# Reading an antibody interface with a DUF1364 protein

The target is a DUF1364 domain-containing protein from Pseudomonadota: MAKIVCKKARNSARGEDCTFNILEVCNFNSETTVLCHLPDGAKGMGMKSCDLTSAAYGCSSCHDVVDGRVYDDKYQEHSEWYMRRAQTRTLRRMIVIGVVKFG

The starting antibody Fv is: VH: QVQLVQSGAEVKKPGASVKVSCKASGYTHTLKSANWMRQAPGQGLEWMGWIIAHGGTTTYADKFQGRVTFTLDTSISTAYMELSRLRSDDTAVYYCARNSDNENYYLLYWGQGTLVTVSS VL: DVVMTQSPLSLPVTLGQPASISCRSSQSLLSGNGDNRLHWYLQKPGQSPQLLIYLASNRESGVPDRFSGSGSGTDFTLKISRVEAEDVGVYYCMQQLGRPITFGQGTKLEIK

A model of the two together, with the target as the first chain:
Amino acid sequence: MAKIVCKKARNSARGEDCTFNILEVCNFNSETTVLCHLPDGAKGMGMKSCDLTSAAYGCSSCHDVVDGRVYDDKYQEHSEWYMRRAQTRTLRRMIVIGVVKFG
Amino acid sequence: QVQLVQSGAEVKKPGASVKVSCKASGYTHTLKSANWMRQAPGQGLEWMGWIIAHGGTTTYADKFQGRVTFTLDTSISTAYMELSRLRSDDTAVYYCARNSDNENYYLLYWGQGTLVTVSS
Amino acid sequence: DVVMTQSPLSLPVTLGQPASISCRSSQSLLSGNGDNRLHWYLQKPGQSPQLLIYLASNRESGVPDRFSGSGSGTDFTLKISRVEAEDVGVYYCMQQLGRPITFGQGTKLEIK
Repeated sequence: MAKIVCKKARNSARGEDCTFNILEVCNFNSETTVLCHLPDGAKGMGMKSCDLTSAAYGCSSCHDVVDGRVYDDKYQEHSEWYMRRAQTRTLRRMIVIGVVKFG
Repeated sequence: QVQLVQSGAEVKKPGASVKVSCKASGYTHTLKSANWMRQAPGQGLEWMGWIIAHGGTTTYADKFQGRVTFTLDTSISTAYMELSRLRSDDTAVYYCARNSDNENYYLLYWGQGTLVTVSS
Repeated sequence: DVVMTQSPLSLPVTLGQPASISCRSSQSLLSGNGDNRLHWYLQKPGQSPQLLIYLASNRESGVPDRFSGSGSGTDFTLKISRVEAEDVGVYYCMQQLGRPITFGQGTKLEIK
């Protein structure tokens, strides 16, 4: 399997919509969007945190919650749902904008 | 069952200020954001801005910047909107609203409205 | 700011007949997530606005199936297949692609 290029993906994030959209946390400020690393799929596999299989576009507010810097009860209750939605949305968006391509 | 209950109608003179409260009840989680709209008599809806508790982030529509202040007391699930230096064209019904329990993109829960009358 | 334009602004309808309301935005409401961030509200006389349709085409819980929404990008339509007396009020489209939120001018539906 070819390694997914994290630099291009990271550079693509600014200006993109937040894909977490955590209820009453998301700030809708696309200028703050970064490629957030998820605390799941790469754990115990030796993968770096910048692997696209464990990443999603997130605004600064949602990023703080996902990283655990800020507690949010709705996110804690539904964290797997938010993360899965964010991964799916991000992958689909990356395909649309050409960050990820299929042969 | 989620309800947003607003404070009662107010009559004000030009130059005064008004503070409208919006209390959430039946909400399974702490109220963490509020949007404010107004509707002048016989007119359409106008968004005034919003507040989120995380980071104390507020956004005011340009028209109201400098005259409106939003606050949010999460301990009692109550949002406040204060509009200062009132003019007769501020006469309107003021609404608070928040997003659905699952999505941020649309306003599902609305307060009953608060009539503010500014008479000279 | 995104300008929302509704037509018609006044819509007299015979009871039991279909009705259609158009909403156009000054820019595309299609988000990067693939959602059209356009919503429809009904404000019945003396009441707060109530949500009918979210994300262009999804009917909110409890809204009768005679209401439907369609459209994408800049052009959206709300349809009522058979108008009932309880449908009287002012219909608003609203966009929430980002901030500020903006509304259409409203369409007043009346039984003629």

The site includes a target loop from Asp17 to Phe28, the stretch from Val70 to His78, and the helical residues Arg85 and Arg89. Antibody residues carry H: or L: for the heavy or light chain, and unprefixed residues are the target's. Numbering runs sequentially along each chain. Every structure and binding call here is predicted, not measured.

## CDR-H3, CDR-H1 and CDR-L1

With H:Tyr105Asp in place, the target is predicted to be engaged better than by the starting design. The tyrosine hydrogen-bonds to Asn21 and lies against Asn21 and Phe28, while aspartate keeps only Phe28. H:Asn104 also loses its backbone bonds to Asn21 and Ile22, and its Leu23 contact passes to H:Asn99. These contacts don't explain the gain, but this mutant becomes the parent, the best design so far.

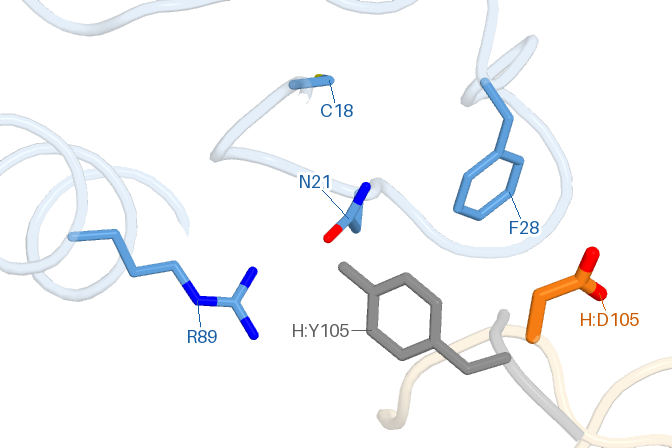
H:Tyr105Asp near Asn21, Phe28 and Arg89, with the old side chain gray, the new one orange and target residues blue. Throughout, dashed lines are the polar contacts of just the one model drawn; the text counts only contacts that most of the models share.

Here's my read on H:Lys32Ala: probably no real difference in predicted affinity. Alanine still touches Glu24 but gives up the lysine's salt bridges to Asp72 and Asp73, while the H:Thr30 backbone gains a bond to Asp73. The bridges may be worth little, or the new bond may compensate. The parent stays.

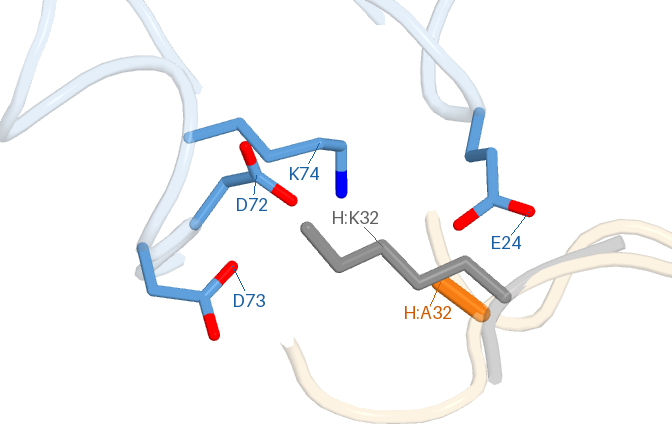
H:Lys32Ala beside Glu24, Asp72 and Asp73.

L:Ser31Lys/L:Asn33Gln is modelled as a far worse binder than the parent. L:Ser31 only grazes Asp17, but L:Asn33 hydrogen-bonds to Asn21 and the Cys18 backbone and rests against Arg89. The mutant cannot be placed reliably, so its contacts are unknown. Glutamine's extra methylene could misalign the amide, though the lysine may share the blame.

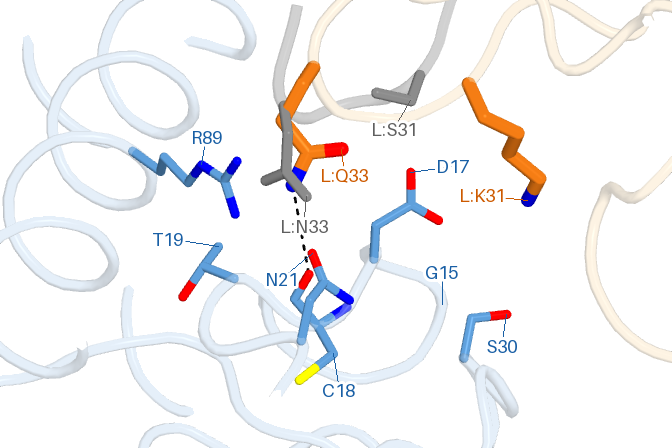
L:Ser31Lys/L:Asn33Gln with Asp17, Cys18, Asn21 and Arg89.

## The heavy-chain loops around Lys74 and Asn27

With H:His29Tyr/H:Ile52Leu in place, predicted binding rises. Tyrosine keeps histidine's contacts with Asp73 and Lys74, reaches Glu77, and hydrogen-bonds to Glu77 and His78. Leucine adds Glu24 to isoleucine's Val25 and Asn27. Nearby, H:Thr30 bonds to Asp73 and the H:Asn102 backbone to Lys74. A longer, hydroxyl-tipped ring seems to suit this helix, although neither change is tested alone. Both enter the parent.

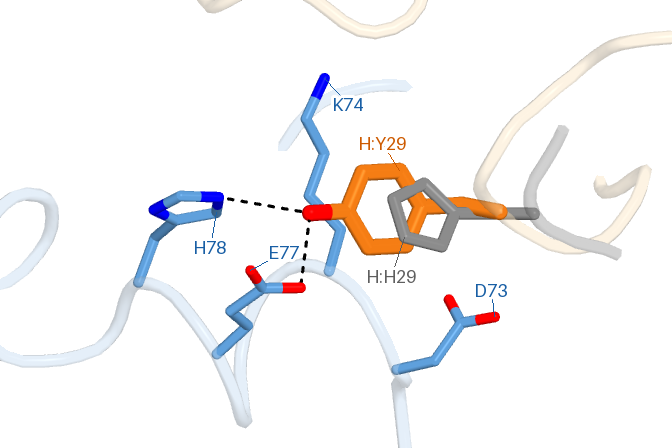
H:His29Tyr with Asp73, Lys74, Glu77 and His78.

With H:Trp50Leu/H:Asp101Arg, the target is expected to be engaged less well than by the parent. The smaller leucine loses tryptophan's contact with Asn27. Arginine merely brushes Leu23 and Lys74, and the backbone bonds from H:Asp101 and H:Asn102 to Lys74 disappear. Lost ring surface and a positive charge near Lys74 are both plausible costs, despite a new bond from L:Arg99 to the Asn27 backbone.

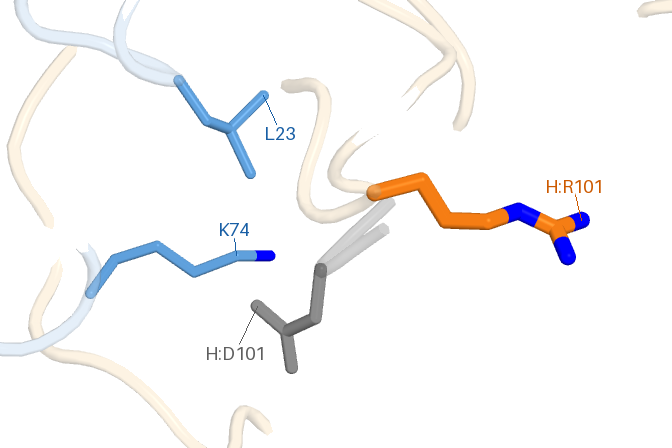
H:Asp101Arg near Leu23 and Lys74.

My read on H:Asp101Glu/H:Asp105Tyr is a probable gain in computed affinity. Glutamate preserves the negative charge and the backbone bond to Lys74. Where aspartate meets only Phe28, the restored tyrosine also lies against Asn21 and hydrogen-bonds to Asn21 and Arg89. H:Tyr27 and H:Tyr29 now reach Leu23 too. Since removing this tyrosine helps the starting design, either its value depends on the surroundings or glutamate supplies the gain. This mutant is the new parent.

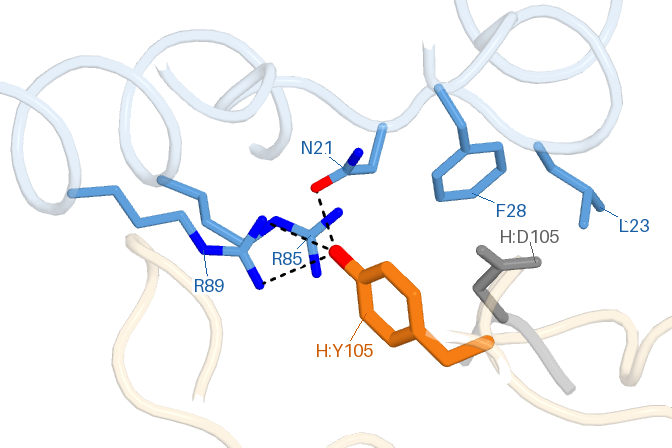
H:Asp105Tyr among Asn21, Phe28 and Arg89.

H:Tyr29Asp/H:His54Asn is predicted to be a much poorer binder than the parent. Aspartate leaves only a faint touch on Lys74 in place of tyrosine's network, and H:Thr30 lets go of Asp73. A short acid probably fits badly near Asp73 and Glu77. The other change trades histidine's Val70 contact for a hydrogen bond to Asp72, with an effect I can't separate.

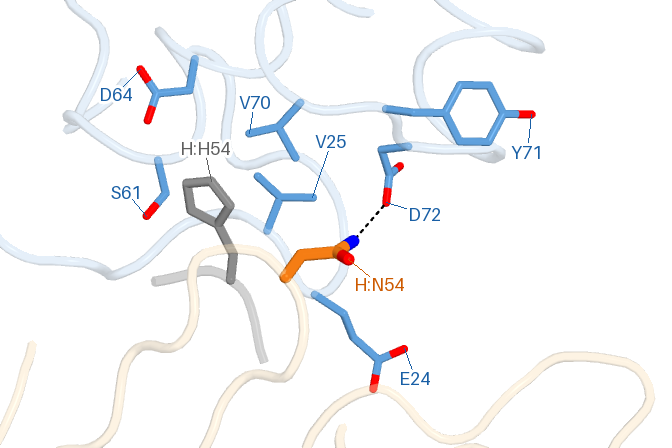
H:His54Asn near Val25, Val70 and Asp72.

## The CDR-H3 tip and its neighbours

With H:Leu52Lys/H:Asn104Gly in place, modelled binding falls sharply. In the parent, H:Asn104 hydrogen-bonds to the backbone of Asn21, Ile22 and Glu24 and nestles against Leu23 and Phe28. Glycine has no side chain to make those bonds and may also loosen the loop. Lysine keeps Val25 and Asn27 but exchanges Glu24 for Cys26. I suspect the missing amide most.

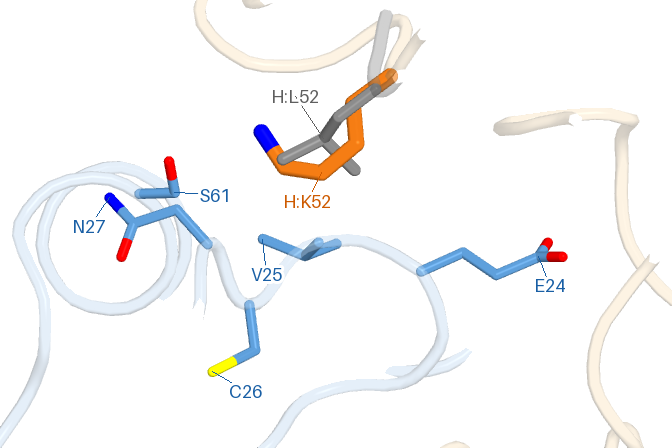
H:Leu52Lys alongside Glu24, Val25, Cys26 and Asn27.

With H:Tyr29Gly/H:Glu103Arg, predicted engagement is far worse than the parent's. Glycine strips away the ring's contacts and just skims Asp73. Arginine forfeits glutamate's salt bridge to Arg85 and instead lies against His78, Trp81 and Tyr82, hydrogen-bonding to His78. Those contacts, and a new bridge from L:Asp35 to Arg89, apparently cannot repay the combined losses.

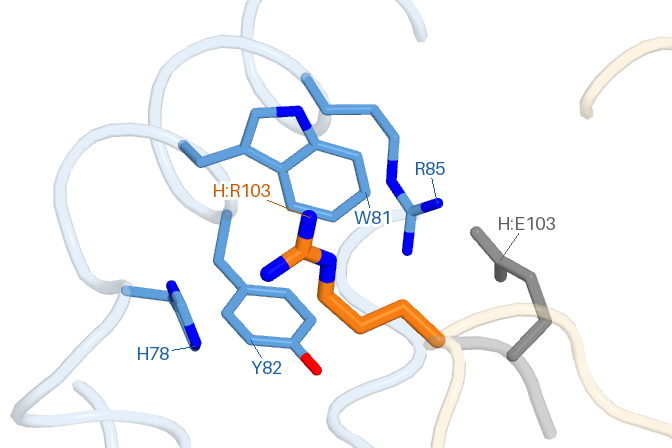
H:Glu103Arg with His78, Trp81, Tyr82 and Arg85.

Here's my read on H:Asn104Met/L:Gly32Tyr: probably a large loss in predicted affinity. Methionine touches Asn21, Leu23, Cys26 and Phe28 but cannot reproduce asparagine's bonds to the backbone. Likewise, tyrosine leans on Asp17 and Arg89 while glycine's backbone bond to Asp17 is lost. Both changes replace hydrogen bonding with bulk, which seems a poor trade along this loop.

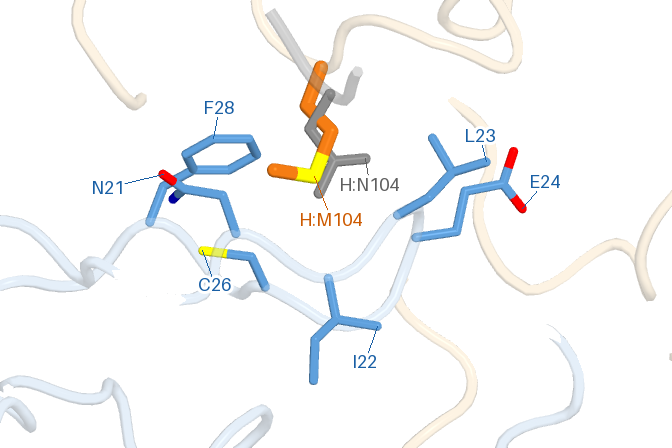
H:Asn104Met among Asn21, Leu23, Cys26 and Phe28.

## Around Glu24 and Asn21

H:Ser33His/H:Arg98Tyr is computed to be a far worse binder than the parent. There, both residues press against Glu24, serine adding a backbone hydrogen bond and arginine a salt bridge. The mutant has no trustworthy bound arrangement, so I can only infer that removing the charge and crowding in rings spoils the fit around Glu24.

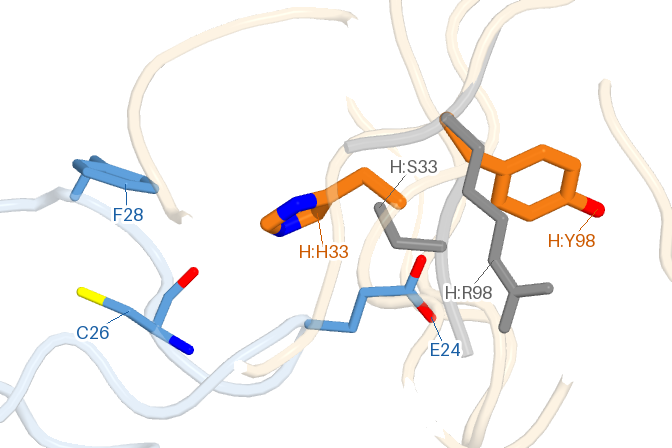
H:Ser33His/H:Arg98Tyr overlaid on the parent's pose, with Glu24, Cys26 and Phe28.

With H:Leu52Met/L:Asn33Ser in place, expected binding drops steeply. Methionine, like lysine at this position, shifts from Glu24 to Cys26, and H:Ser33 loses its backbone bond to Glu24. The light-chain serine gives up asparagine's hold on Cys18, Asn21 and Arg89 and hardly reaches Asp17. Serine may be too short and glutamine too long, but each comes with a second change.

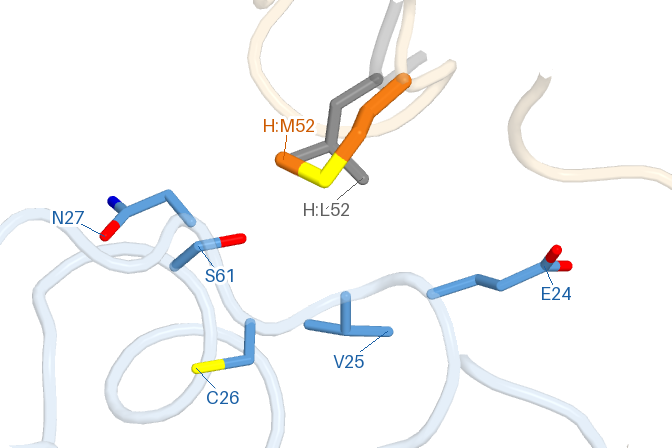
H:Leu52Met beside Glu24, Val25, Cys26 and Asn27.

With H:Asn99Trp, the target is predicted to be held less well than by the parent. Asparagine sits at the edge of Leu23 and Glu24, whereas tryptophan makes real contact with Glu24. However, H:Tyr27 and H:Tyr29 come off Leu23, and H:Ser33 bonds to Glu24 through its side chain instead of its backbone. The big ring appears to gain its contact at its neighbours' expense.

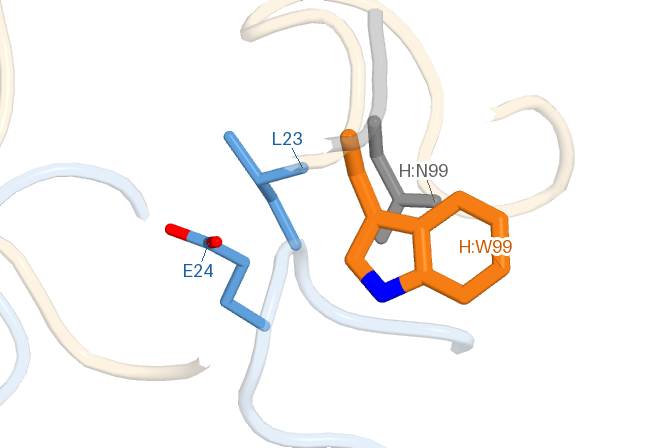
H:Asn99Trp next to Leu23 and Glu24.

I read H:Tyr29Lys/H:Ser33Lys as a probable loss in modelled affinity. H:Lys29 retains only Lys74 among the tyrosine's partners, and H:Thr30 again releases Asp73. H:Lys33 touches Glu24 but loses serine's backbone bond and forms no salt bridge. Putting a positive charge near an acid doesn't guarantee that they pair.

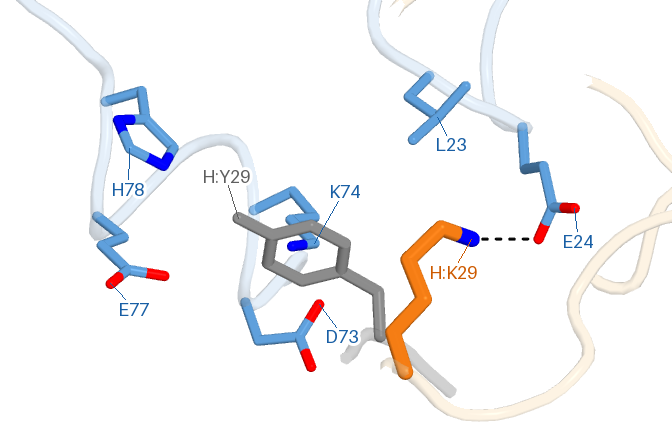
H:Tyr29Lys with Leu23, Asp73, Lys74, Glu77 and His78.

H:Tyr27Lys/H:Ser33Arg is predicted to be a much weaker binder than the parent. Lysine loses the ring's contact with Leu23 and finds no lasting replacement. Arginine bonds to the Cys26 backbone instead of holding Glu24, and H:Tyr29 no longer rests on Leu23, Asp73 or Lys74. The long, charged side chains seem to unsettle CDR-H1 as a whole.

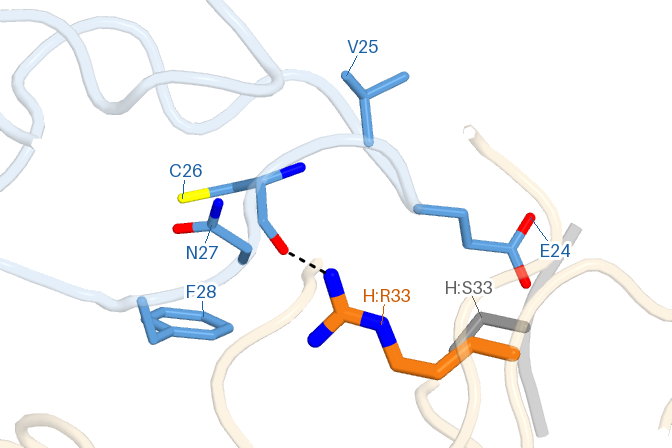
H:Ser33Arg along the target loop from Glu24 to Phe28.

## The whole interface

The best design overall is the parent carrying H:His29Tyr/H:Ile52Leu/H:Asp101Glu, with H:Tyr105 back as it began. It is predicted to bind far better than the start.

Its sequence is: VH: QVQLVQSGAEVKKPGASVKVSCKASGYTYTLKSANWMRQAPGQGLEWMGWILAHGGTTTYADKFQGRVTFTLDTSISTAYMELSRLRSDDTAVYYCARNSENENYYLLYWGQGTLVTVSS VL: DVVMTQSPLSLPVTLGQPASISCRSSQSLLSGNGDNRLHWYLQKPGQSPQLLIYLASNRESGVPDRFSGSGSGTDFTLKISRVEAEDVGVYYCMQQLGRPITFGQGTKLEIK

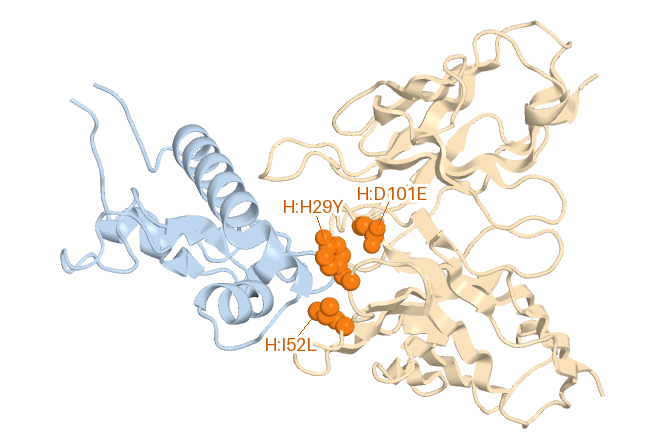
The final complex, with the target pale blue, the antibody pale orange and side chains that differ from the start as orange spheres.

Most changes come in pairs, so preferences at single positions are largely inferences. Along the Asp17 to Phe28 loop, the predictions favor short amides at H:Asn104 and L:Asn33 that bond to the target's backbone, together with glycine at L:Gly32. Around Glu24 and Asn27, they favor a small H:Ser33, a positive H:Arg98, a branched hydrophobic H:Leu52 and an aromatic H:Trp50.

On the helical side, they favor H:Tyr29 reaching Glu77 and His78 while sharing Leu23 with H:Tyr27, and acids at H:Glu101 and H:Glu103 near Lys74 and Arg85. The H:Lys32 salt bridges look dispensable, and the evidence on H:Tyr105 is mixed.

The predictions argue against crowding Glu24 with bulky side chains, turning the CDR-H3 acids into arginines, and trading backbone hydrogen bonds for extra surface contact.